User: What chemical problem does this site on the Pseudomonas TrbM/KikA/MpfK family conjugal transfer protein pose for a nanobody?

Target: MNLKRTIAAFAVVWAVGTSPASYAGDPCKTVICMWGLFSGTGVSGGCKGAVADYFSIVRYRKKKINWNATSDARSQFLNSCPSADRGFTRAINGRFGKSSG

Starting nanobody: QVQLVESGGGLVQAGGSLRLSCAASGRSFRILSAGWFRQAPGKEREFVAVVSWSSGRTDYAHSVKGRFTISRDNAKNTVYLQMNSLKPEDTAVYYCAVLVLLPSGGYGAYWGQGTQVTVSS

Here is the predicted structure of the unmutated complex.
Amino acid sequence: MNLKRTIAAFAVVWAVGTSPASYAGDPCKTVICMWGLFSGTGVSGGCKGAVADYFSIVRYRKKKINWNATSDARSQFLNSCPSADRGFTRAINGRFGKSSG
Amino acid sequence: QVQLVESGGGLVQAGGSLRLSCAASGRSFRILSAGWFRQAPGKEREFVAVVSWSSGRTDYAHSVKGRFTISRDNAKNTVYLQMNSLKPEDTAVYYCAVLVLLPSGGYGAYWGQGTQVTVSS
Repeated sequence: MNLKRTIAAFAVVWAVGTSPASYAGDPCKTVICMWGLFSGTGVSGGCKGAVADYFSIVRYRKKKINWNATSDARSQFLNSCPSADRGFTRAINGRFGKSSG
Repeated sequence: QVQLVESGGGLVQAGGSLRLSCAASGRSFRILSAGWFRQAPGKEREFVAVVSWSSGRTDYAHSVKGRFTISRDNAKNTVYLQMNSLKPEDTAVYYCAVLVLLPSGGYGAYWGQGTQVTVSS
């Protein structure tokens, strides 16, 4: 078990070949998959779920999407990966945080 | 396991130019995309530039658009950052990163150790 997150002094990004045992969205896999989307790589179908996890995060106010709150929630999800580089997550969320996908 | 080696950093006067290189080596991987990030003392690491390996599509942080150019050499597994019109604000450790396809069919992201760029006024 990883005891705590590592705040990214050396900006190590972990390779994720398969989902961890978690079934409720893997933020570390999502960071890698969303970077593929950000860079125009078009990552494979192994990333479909991780990309969907990101875009499925939506916050509402009075039955309308609150895009500021949505972007904040998406940022928090990406940054919940202990090894995620804040430069990556900031770039990803700057482009996609207020987007329907 | 992919090793990244950055080179080309150094000391340069404001207005000058530097070219950074990052060569990826190892066995049984394909680069999907590569990018540059930087970290100034006391600041968070920030995105600089990215290139898609297959299409060559690029993107840049606003602070460097028009001054920096990312490129790659597919045959050498090398990504470059041409930095022109350098400013003291560009002083940082520059890191390359690559997204790769591994033999397992999974993806990996790898970082270099960084190269120092210092821009004197």

Model: A binder has to cover greasy side chains while satisfying polar groups right beside them. The target's helices present hydrophobic Ile32, Trp35, Phe38 and Phe88, the loop from Gly40 to Gly45 offers backbone and hydroxyl groups, and Asp85, Arg90 and Arg95 add charge. All structures and binding effects here are computed, not measured. Numbering runs sequentially along each chain, without an antibody scheme.

User: What does Ala109Ile in CDR3 do?

Model: Predicted affinity increases greatly. Alanine makes no lasting contact, whereas isoleucine reaches the target's Ile32 and Phe88, probably filling a hydrophobic gap between them. This variant becomes the parent sequence, against which changes are compared until another replaces it.

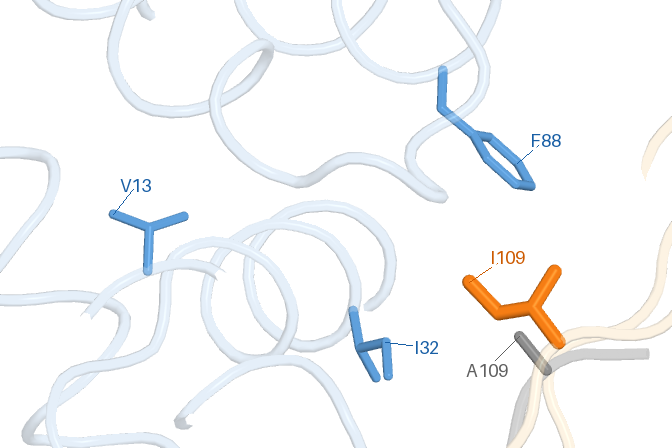
Ala109Ile by target Ile32 and Phe88, with the old side chain gray, the new one orange and target residues blue. Here and below, any dashes link polar atoms that lie close in one sampled model; only those that persist from model to model count as bonds in the text.

User: And Val50Asn in CDR2?

Model: Computed binding goes down, so valine stays. It nestles against the target's Trp35, Phe38 and Ser39, while asparagine only grazes Trp35 and Ser39. A polar amide seems a poor match for this aromatic patch.

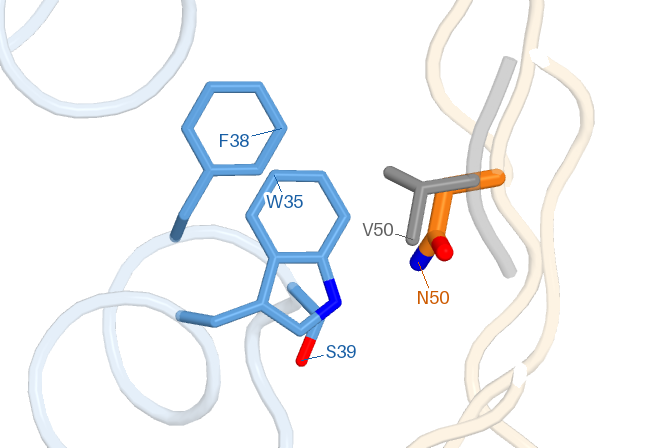
Val50Asn with target Trp35, Phe38 and Ser39.

User: How does Asp59Phe, also in CDR2, fare?

Model: Predicted affinity is about the same. Aspartate forms a salt bridge with the target's Arg95, and phenylalanine instead lies against Arg95 and Ser39. The ring contacts may offset the lost charge pair. The parent sequence is unchanged.

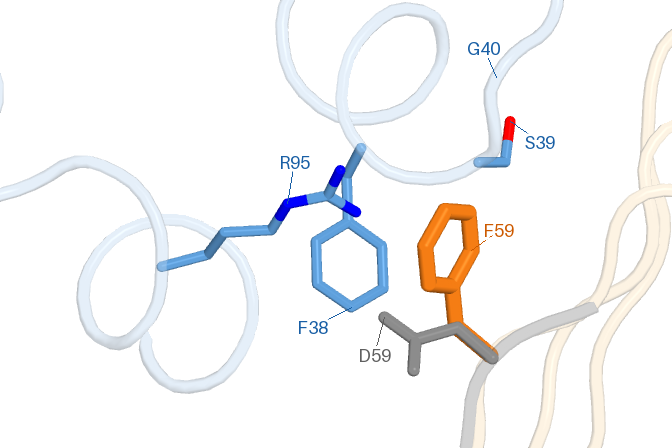
Asp59Phe with target Ser39 and Arg95.

User: What about Val50Phe?

Model: The modelled interface deteriorates sharply, and the change is dropped. The variant cannot be placed reliably on the target, so its contacts are unknown. The ring may be too big for valine's space beside the target's Trp35, Phe38 and Ser39.

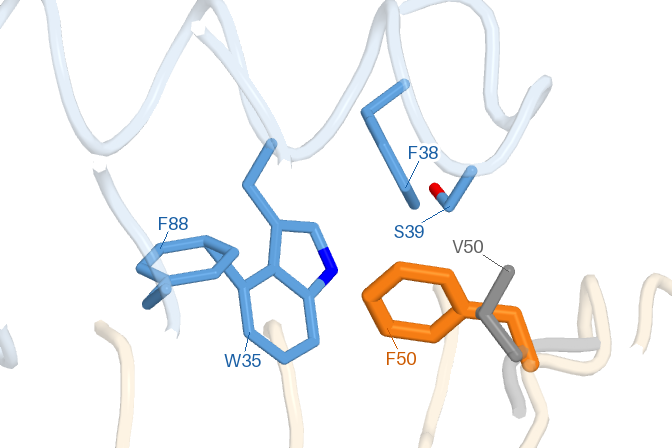
Val50Phe with target Trp35, Phe38 and Ser39.

User: What happens with Asp59His?

Model: Computed binding holds steady. Histidine trades the salt bridge to the target's Arg95 for contact with Phe38, and the binder's Ile109 loses touch with target Ile32. Aspartate is retained, though its charge again looks dispensable.

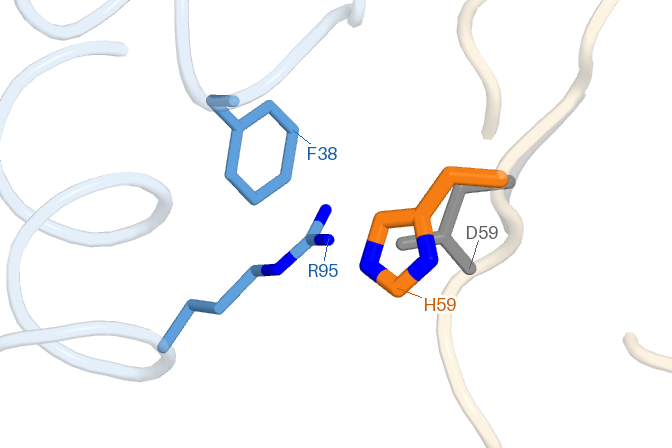
Asp59His with target Phe38 and Arg95.

User: And Gly106Ser in CDR3?

Model: Predicted affinity is essentially unchanged. Neither residue engages the target consistently, so the added hydroxyl apparently has little to offer. Glycine remains.

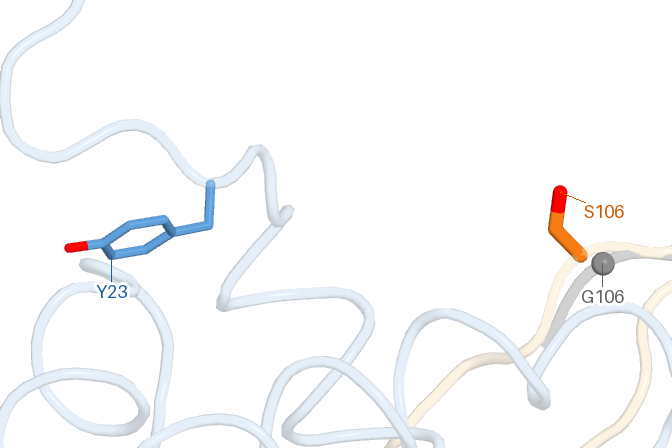
Gly106Ser with target Tyr23.

User: What does Tyr107His do next door?

Model: It comes out level in the prediction, and tyrosine stays. Tyrosine touches the target's Ile32 and Val43 and hydrogen-bonds to the side chain and backbone of Ser44. Histidine keeps only the Ile32 contact, which suggests that those bonds contribute little net benefit.

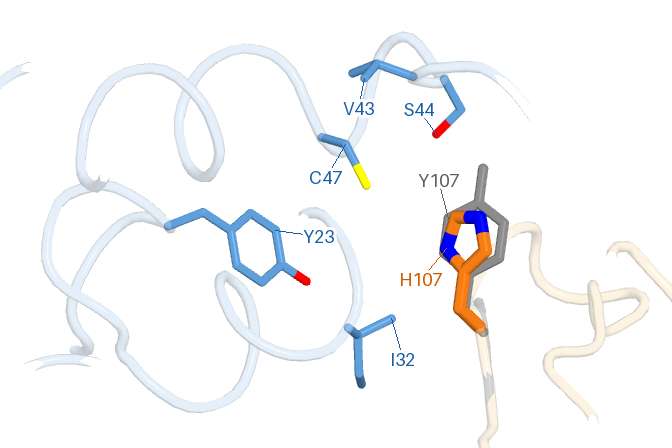
Tyr107His with target Ile32, Val43 and Ser44.

User: And Tyr107Arg?

Model: The modelled interface improves, making this the parent sequence. Arginine preserves the contact with target Ile32 and the bond to the Ser44 backbone, while touching Cys47 and adding a hydrogen bond to Thr41. Its long stem can lie along nonpolar atoms as its tip donates hydrogen bonds to the loop, a plausible reason for the gain.

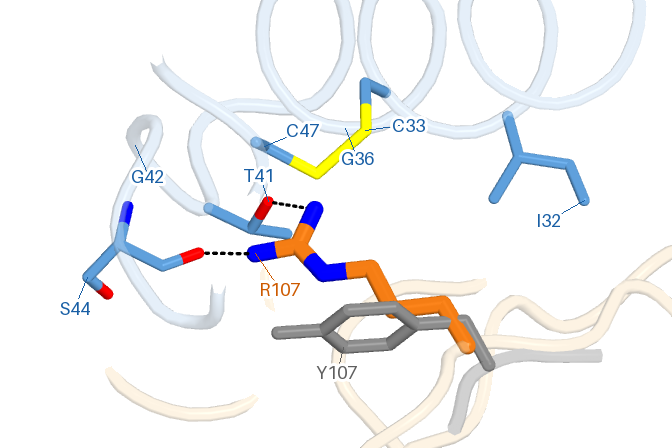
Tyr107Arg with target Ile32, Thr41, Ser44 and Cys47.

User: How does Asp59Arg + Leu99Ile + Arg107Trp compare?

Model: It comes out behind in the prediction and is set aside. Arg59 touches the target's Phe38 and bonds to its backbone, but puts positive charge near Arg95. In CDR3, Ile99 adds target Phe88 to leucine's Trp35 contact, while Trp107 keeps Ile32 and Cys47 but loses the loop hydrogen bonds. The binder's Leu32, Ser33 and Ser52 also let go of target Thr41, Ser39 and Gly40, respectively. Repulsion and a looser hold on the loop could both contribute.

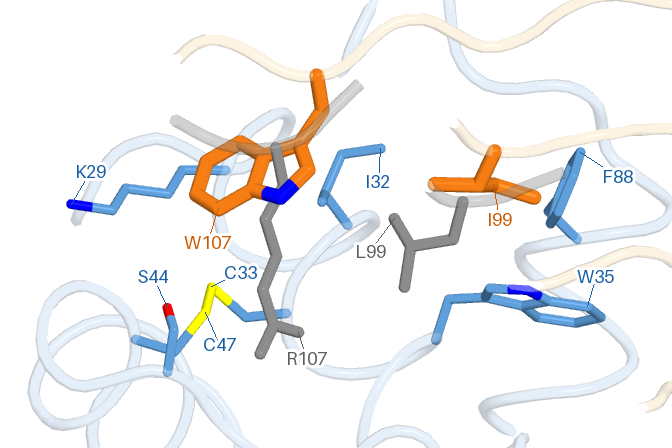
Arg107Trp and Leu99Ile with target Ile32, Trp35, Cys47 and Phe88.

User: What about Ser33Asn + Leu99Val + Arg107Tyr?

Model: Predicted affinity is far lower, so none is kept. In CDR1, Asn33 extends serine's hydrogen bonding from the target's Ser39 to Trp35 and Thr41. However, the shorter Val99 merely brushes Trp35 and its neighbours, and Tyr107 retains only target Ile32. The binder's Leu32 and Ser52 lose their loop contacts too. Extra hydrogen bonds do not rescue the combination, though no single change can be blamed.

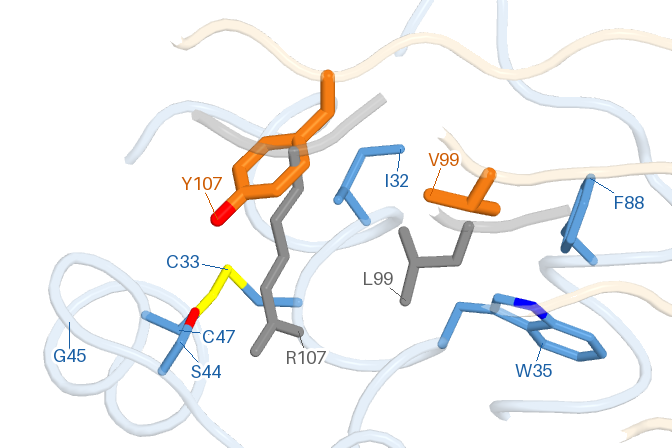
Arg107Tyr and Leu99Val with target Ile32, Trp35 and Phe88.

User: And Gly105Arg + Arg107Tyr + Ile109Ala, all in CDR3?

Model: Computed binding goes down steeply, and the parent sequence stands. No trustworthy arrangement of the complex emerges. The variant undoes both earlier gains and puts a large residue where glycine skims the target's Gly45, but the effect of Arg105 cannot be separated out.

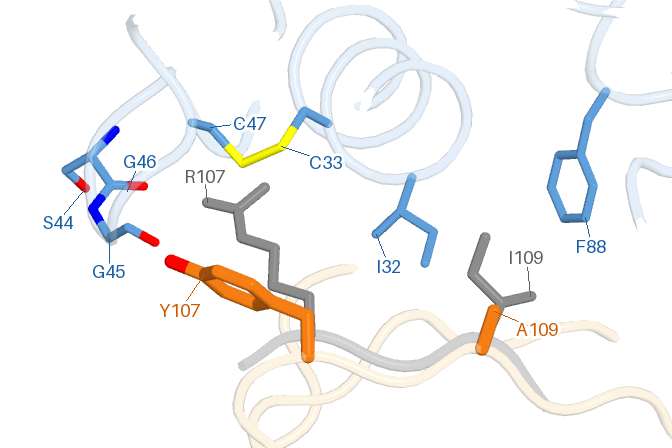
Arg107Tyr and Ile109Ala, laid onto the earlier design's pose, with target Ile32, Ser44 and Phe88.

User: What does Leu32Ser in the binder's CDR1 do?

Model: Predicted affinity decreases greatly, so leucine stays. It rests against the target's Thr41, which serine hardly reaches. Hydrogen bonds from binder Arg107 to Thr41 and from binder Ser52 to the Gly40 backbone also vanish. Leucine may steady the loop for these other partners.

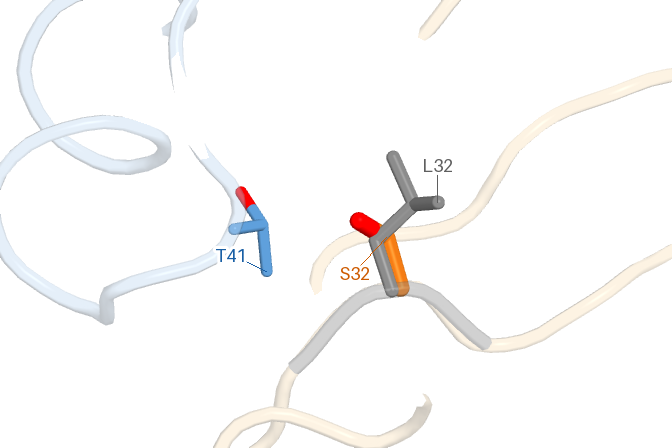
Leu32Ser with target Thr41.

User: How about Arg107Phe?

Model: This variant comes out far behind in the prediction and is discarded. Phenylalanine still touches the target's Ile32 and Cys47 but cannot hydrogen-bond to Thr41 or Ser44. Arginine's advantage therefore seems to lie in its polar tip.

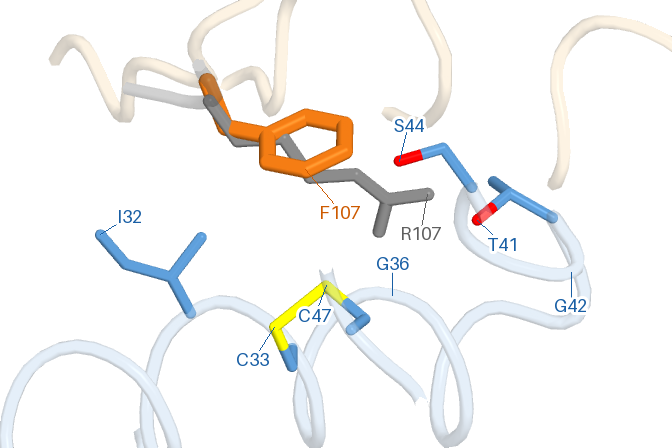
Arg107Phe with target Ile32, Thr41, Ser44 and Cys47.

User: And Arg107Val?

Model: Predicted affinity is much lower, and arginine remains. Of its target partners, valine keeps only Ile32, and the binder's Ser52 loses its bond to the Gly40 backbone. Valine has neither the reach nor the donor groups to engage the loop, which likely explains the loss.

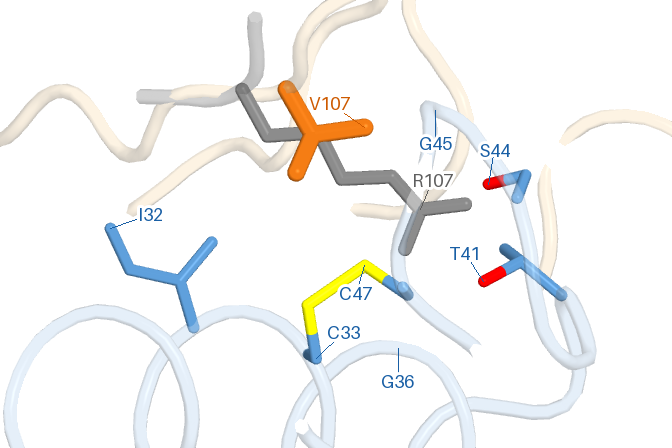
Arg107Val with target Ile32, Thr41 and Ser44.

User: What comes of Ala34Met + Asp59Trp + Leu102Glu?

Model: Computed binding goes up, and all three enter the parent sequence. Trp59 replaces the salt bridge with a broad ring lying against the target's Ser39, Gly40 and Arg95. Positions 34 in CDR1 and 102 in CDR3 make no stable target contact before or after. In the framework, Glu44 and Arg45 lose some contact with target Arg90. Tryptophan supplies the visible new contacts, but the others could act indirectly, so the gain belongs to the set.

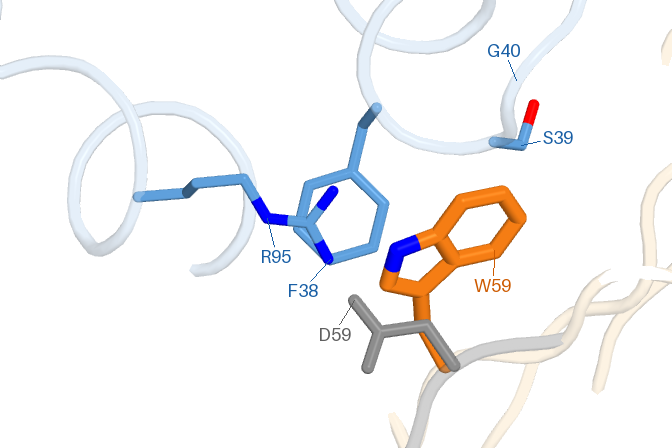
Asp59Trp with target Ser39, Gly40 and Arg95.

User: What about Ile109Phe?

Model: The modelled interface deteriorates badly, so isoleucine is kept. Phenylalanine still meets the target's Phe88 but exchanges Ile32 for Trp35. The binder's framework residues Phe37 and Trp111 lose contact with target Gly87 and Phe88, respectively. The ring seems to overfill a space that alanine leaves vacant and isoleucine fits.

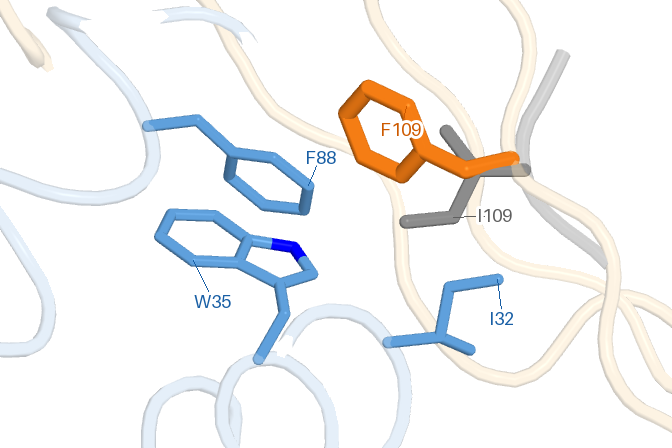
Ile109Phe with target Ile32, Trp35 and Phe88.

User: And Val50Met?

Model: There is a large decrease in predicted affinity, and valine stays. Methionine touches the target's Trp35 and Ser39 but misses Phe38, and the binder's Arg107 loses a hydrogen bond to Thr41. Together with asparagine and phenylalanine, this suggests that the position needs a compact shape as well as nonpolar character.

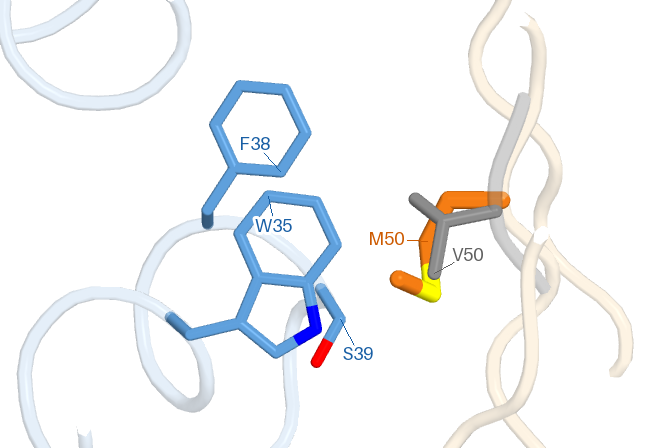
Val50Met with target Trp35, Phe38 and Ser39.

User: How does Ala97Trp at the base of CDR3 fare?

Model: Computed binding goes down heavily, and the change is not adopted. Alanine only just touches the target's Phe88, whereas tryptophan presses against both Phe88 and Trp35. Yet the binder's Val50 loses Trp35, and its Glu44 and Arg45 shift from target Arg86 and Gly87 toward Arg90. The bulky ring probably gains its contacts by displacing existing ones.

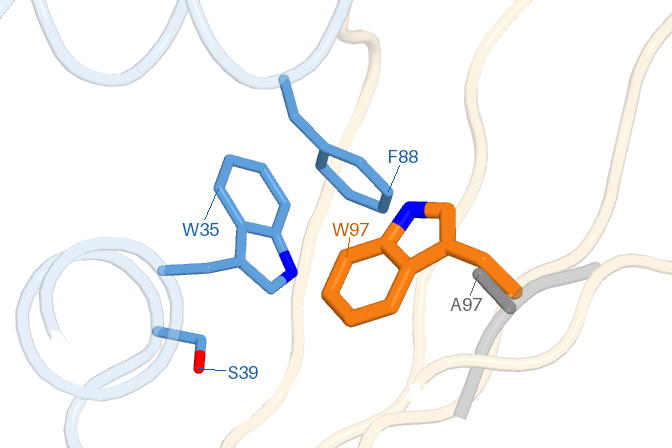
Ala97Trp with target Trp35 and Phe88.

User: And Ser33Thr + Trp59Asp + Arg107Phe?

Model: Predicted affinity is far lower, so the parent sequence is retained. The modelled complex is too uncertain to show contacts. The changes remove Trp59's ring and Arg107's hydrogen bonds, which in the parent sequence reach the target backbone at Thr41, Gly42 and Ser44. Arg107Phe is costly alone and may be enough to explain this, leaving it unclear whether threonine can replace Ser33 opposite target Ser39.

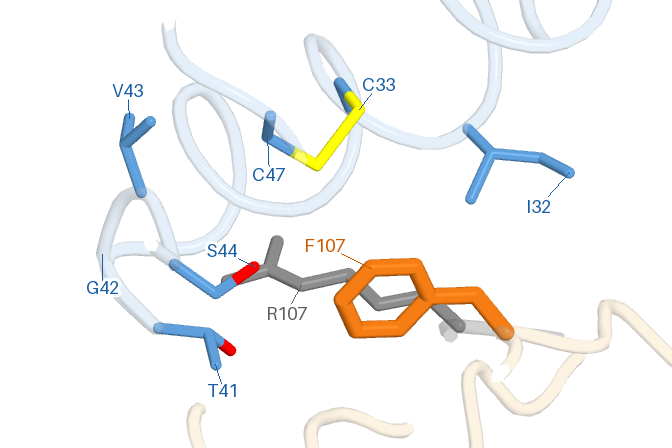
Arg107Phe with target Ile32, Thr41, Gly42 and Ser44.

User: Which design is best overall?

Model: The one carrying Ala34Met + Asp59Trp + Leu102Glu + Tyr107Arg + Ala109Ile. Its predicted affinity is far higher than that of the starting nanobody, and its interface is modelled with confidence.

Final nanobody: QVQLVESGGGLVQAGGSLRLSCAASGRSFRILSMGWFRQAPGKEREFVAVVSWSSGRTWYAHSVKGRFTISRDNAKNTVYLQMNSLKPEDTAVYYCAVLVLEPSGGRGIYWGQGTQVTVSS

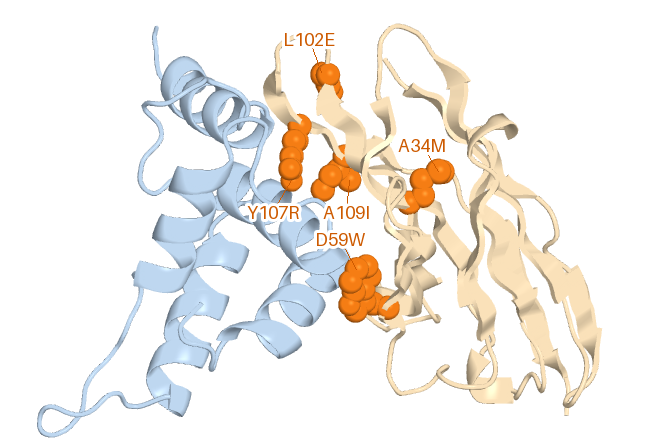
The whole final complex, with the target pale blue, the binder pale orange and side chains that differ from the start as orange spheres.

User: So what does this target want from a binder?

Model: The predictions favor closely fitted hydrophobic side chains on the helices. That means isoleucine at binder position 109 against target Ile32 and Phe88, compact valine at 50 against Trp35 and Phe38, and small alanine at 97. The binder's Leu99 and framework Phe37, Phe47 and Trp111 complete this surface, while its Glu44 and Arg45 pair with target Arg90 and Asp85, though none of these is varied alone.

At the target's loop, the predictions favor a long hydrogen-bond donor, arginine, at binder position 107 and leucine at 32 against Thr41, with binder Ser33 bonding to nearby Ser39. Position 59 is more tolerant, accepting aspartate or a ring, and its tryptophan is supported only alongside Met34 and Glu102.

They argue against extra bulk at 50, 97 or 109, asparagine at 50, serine at 32, purely nonpolar residues at 107 and, less certainly, positive charge at 59 beside the target's Arg95.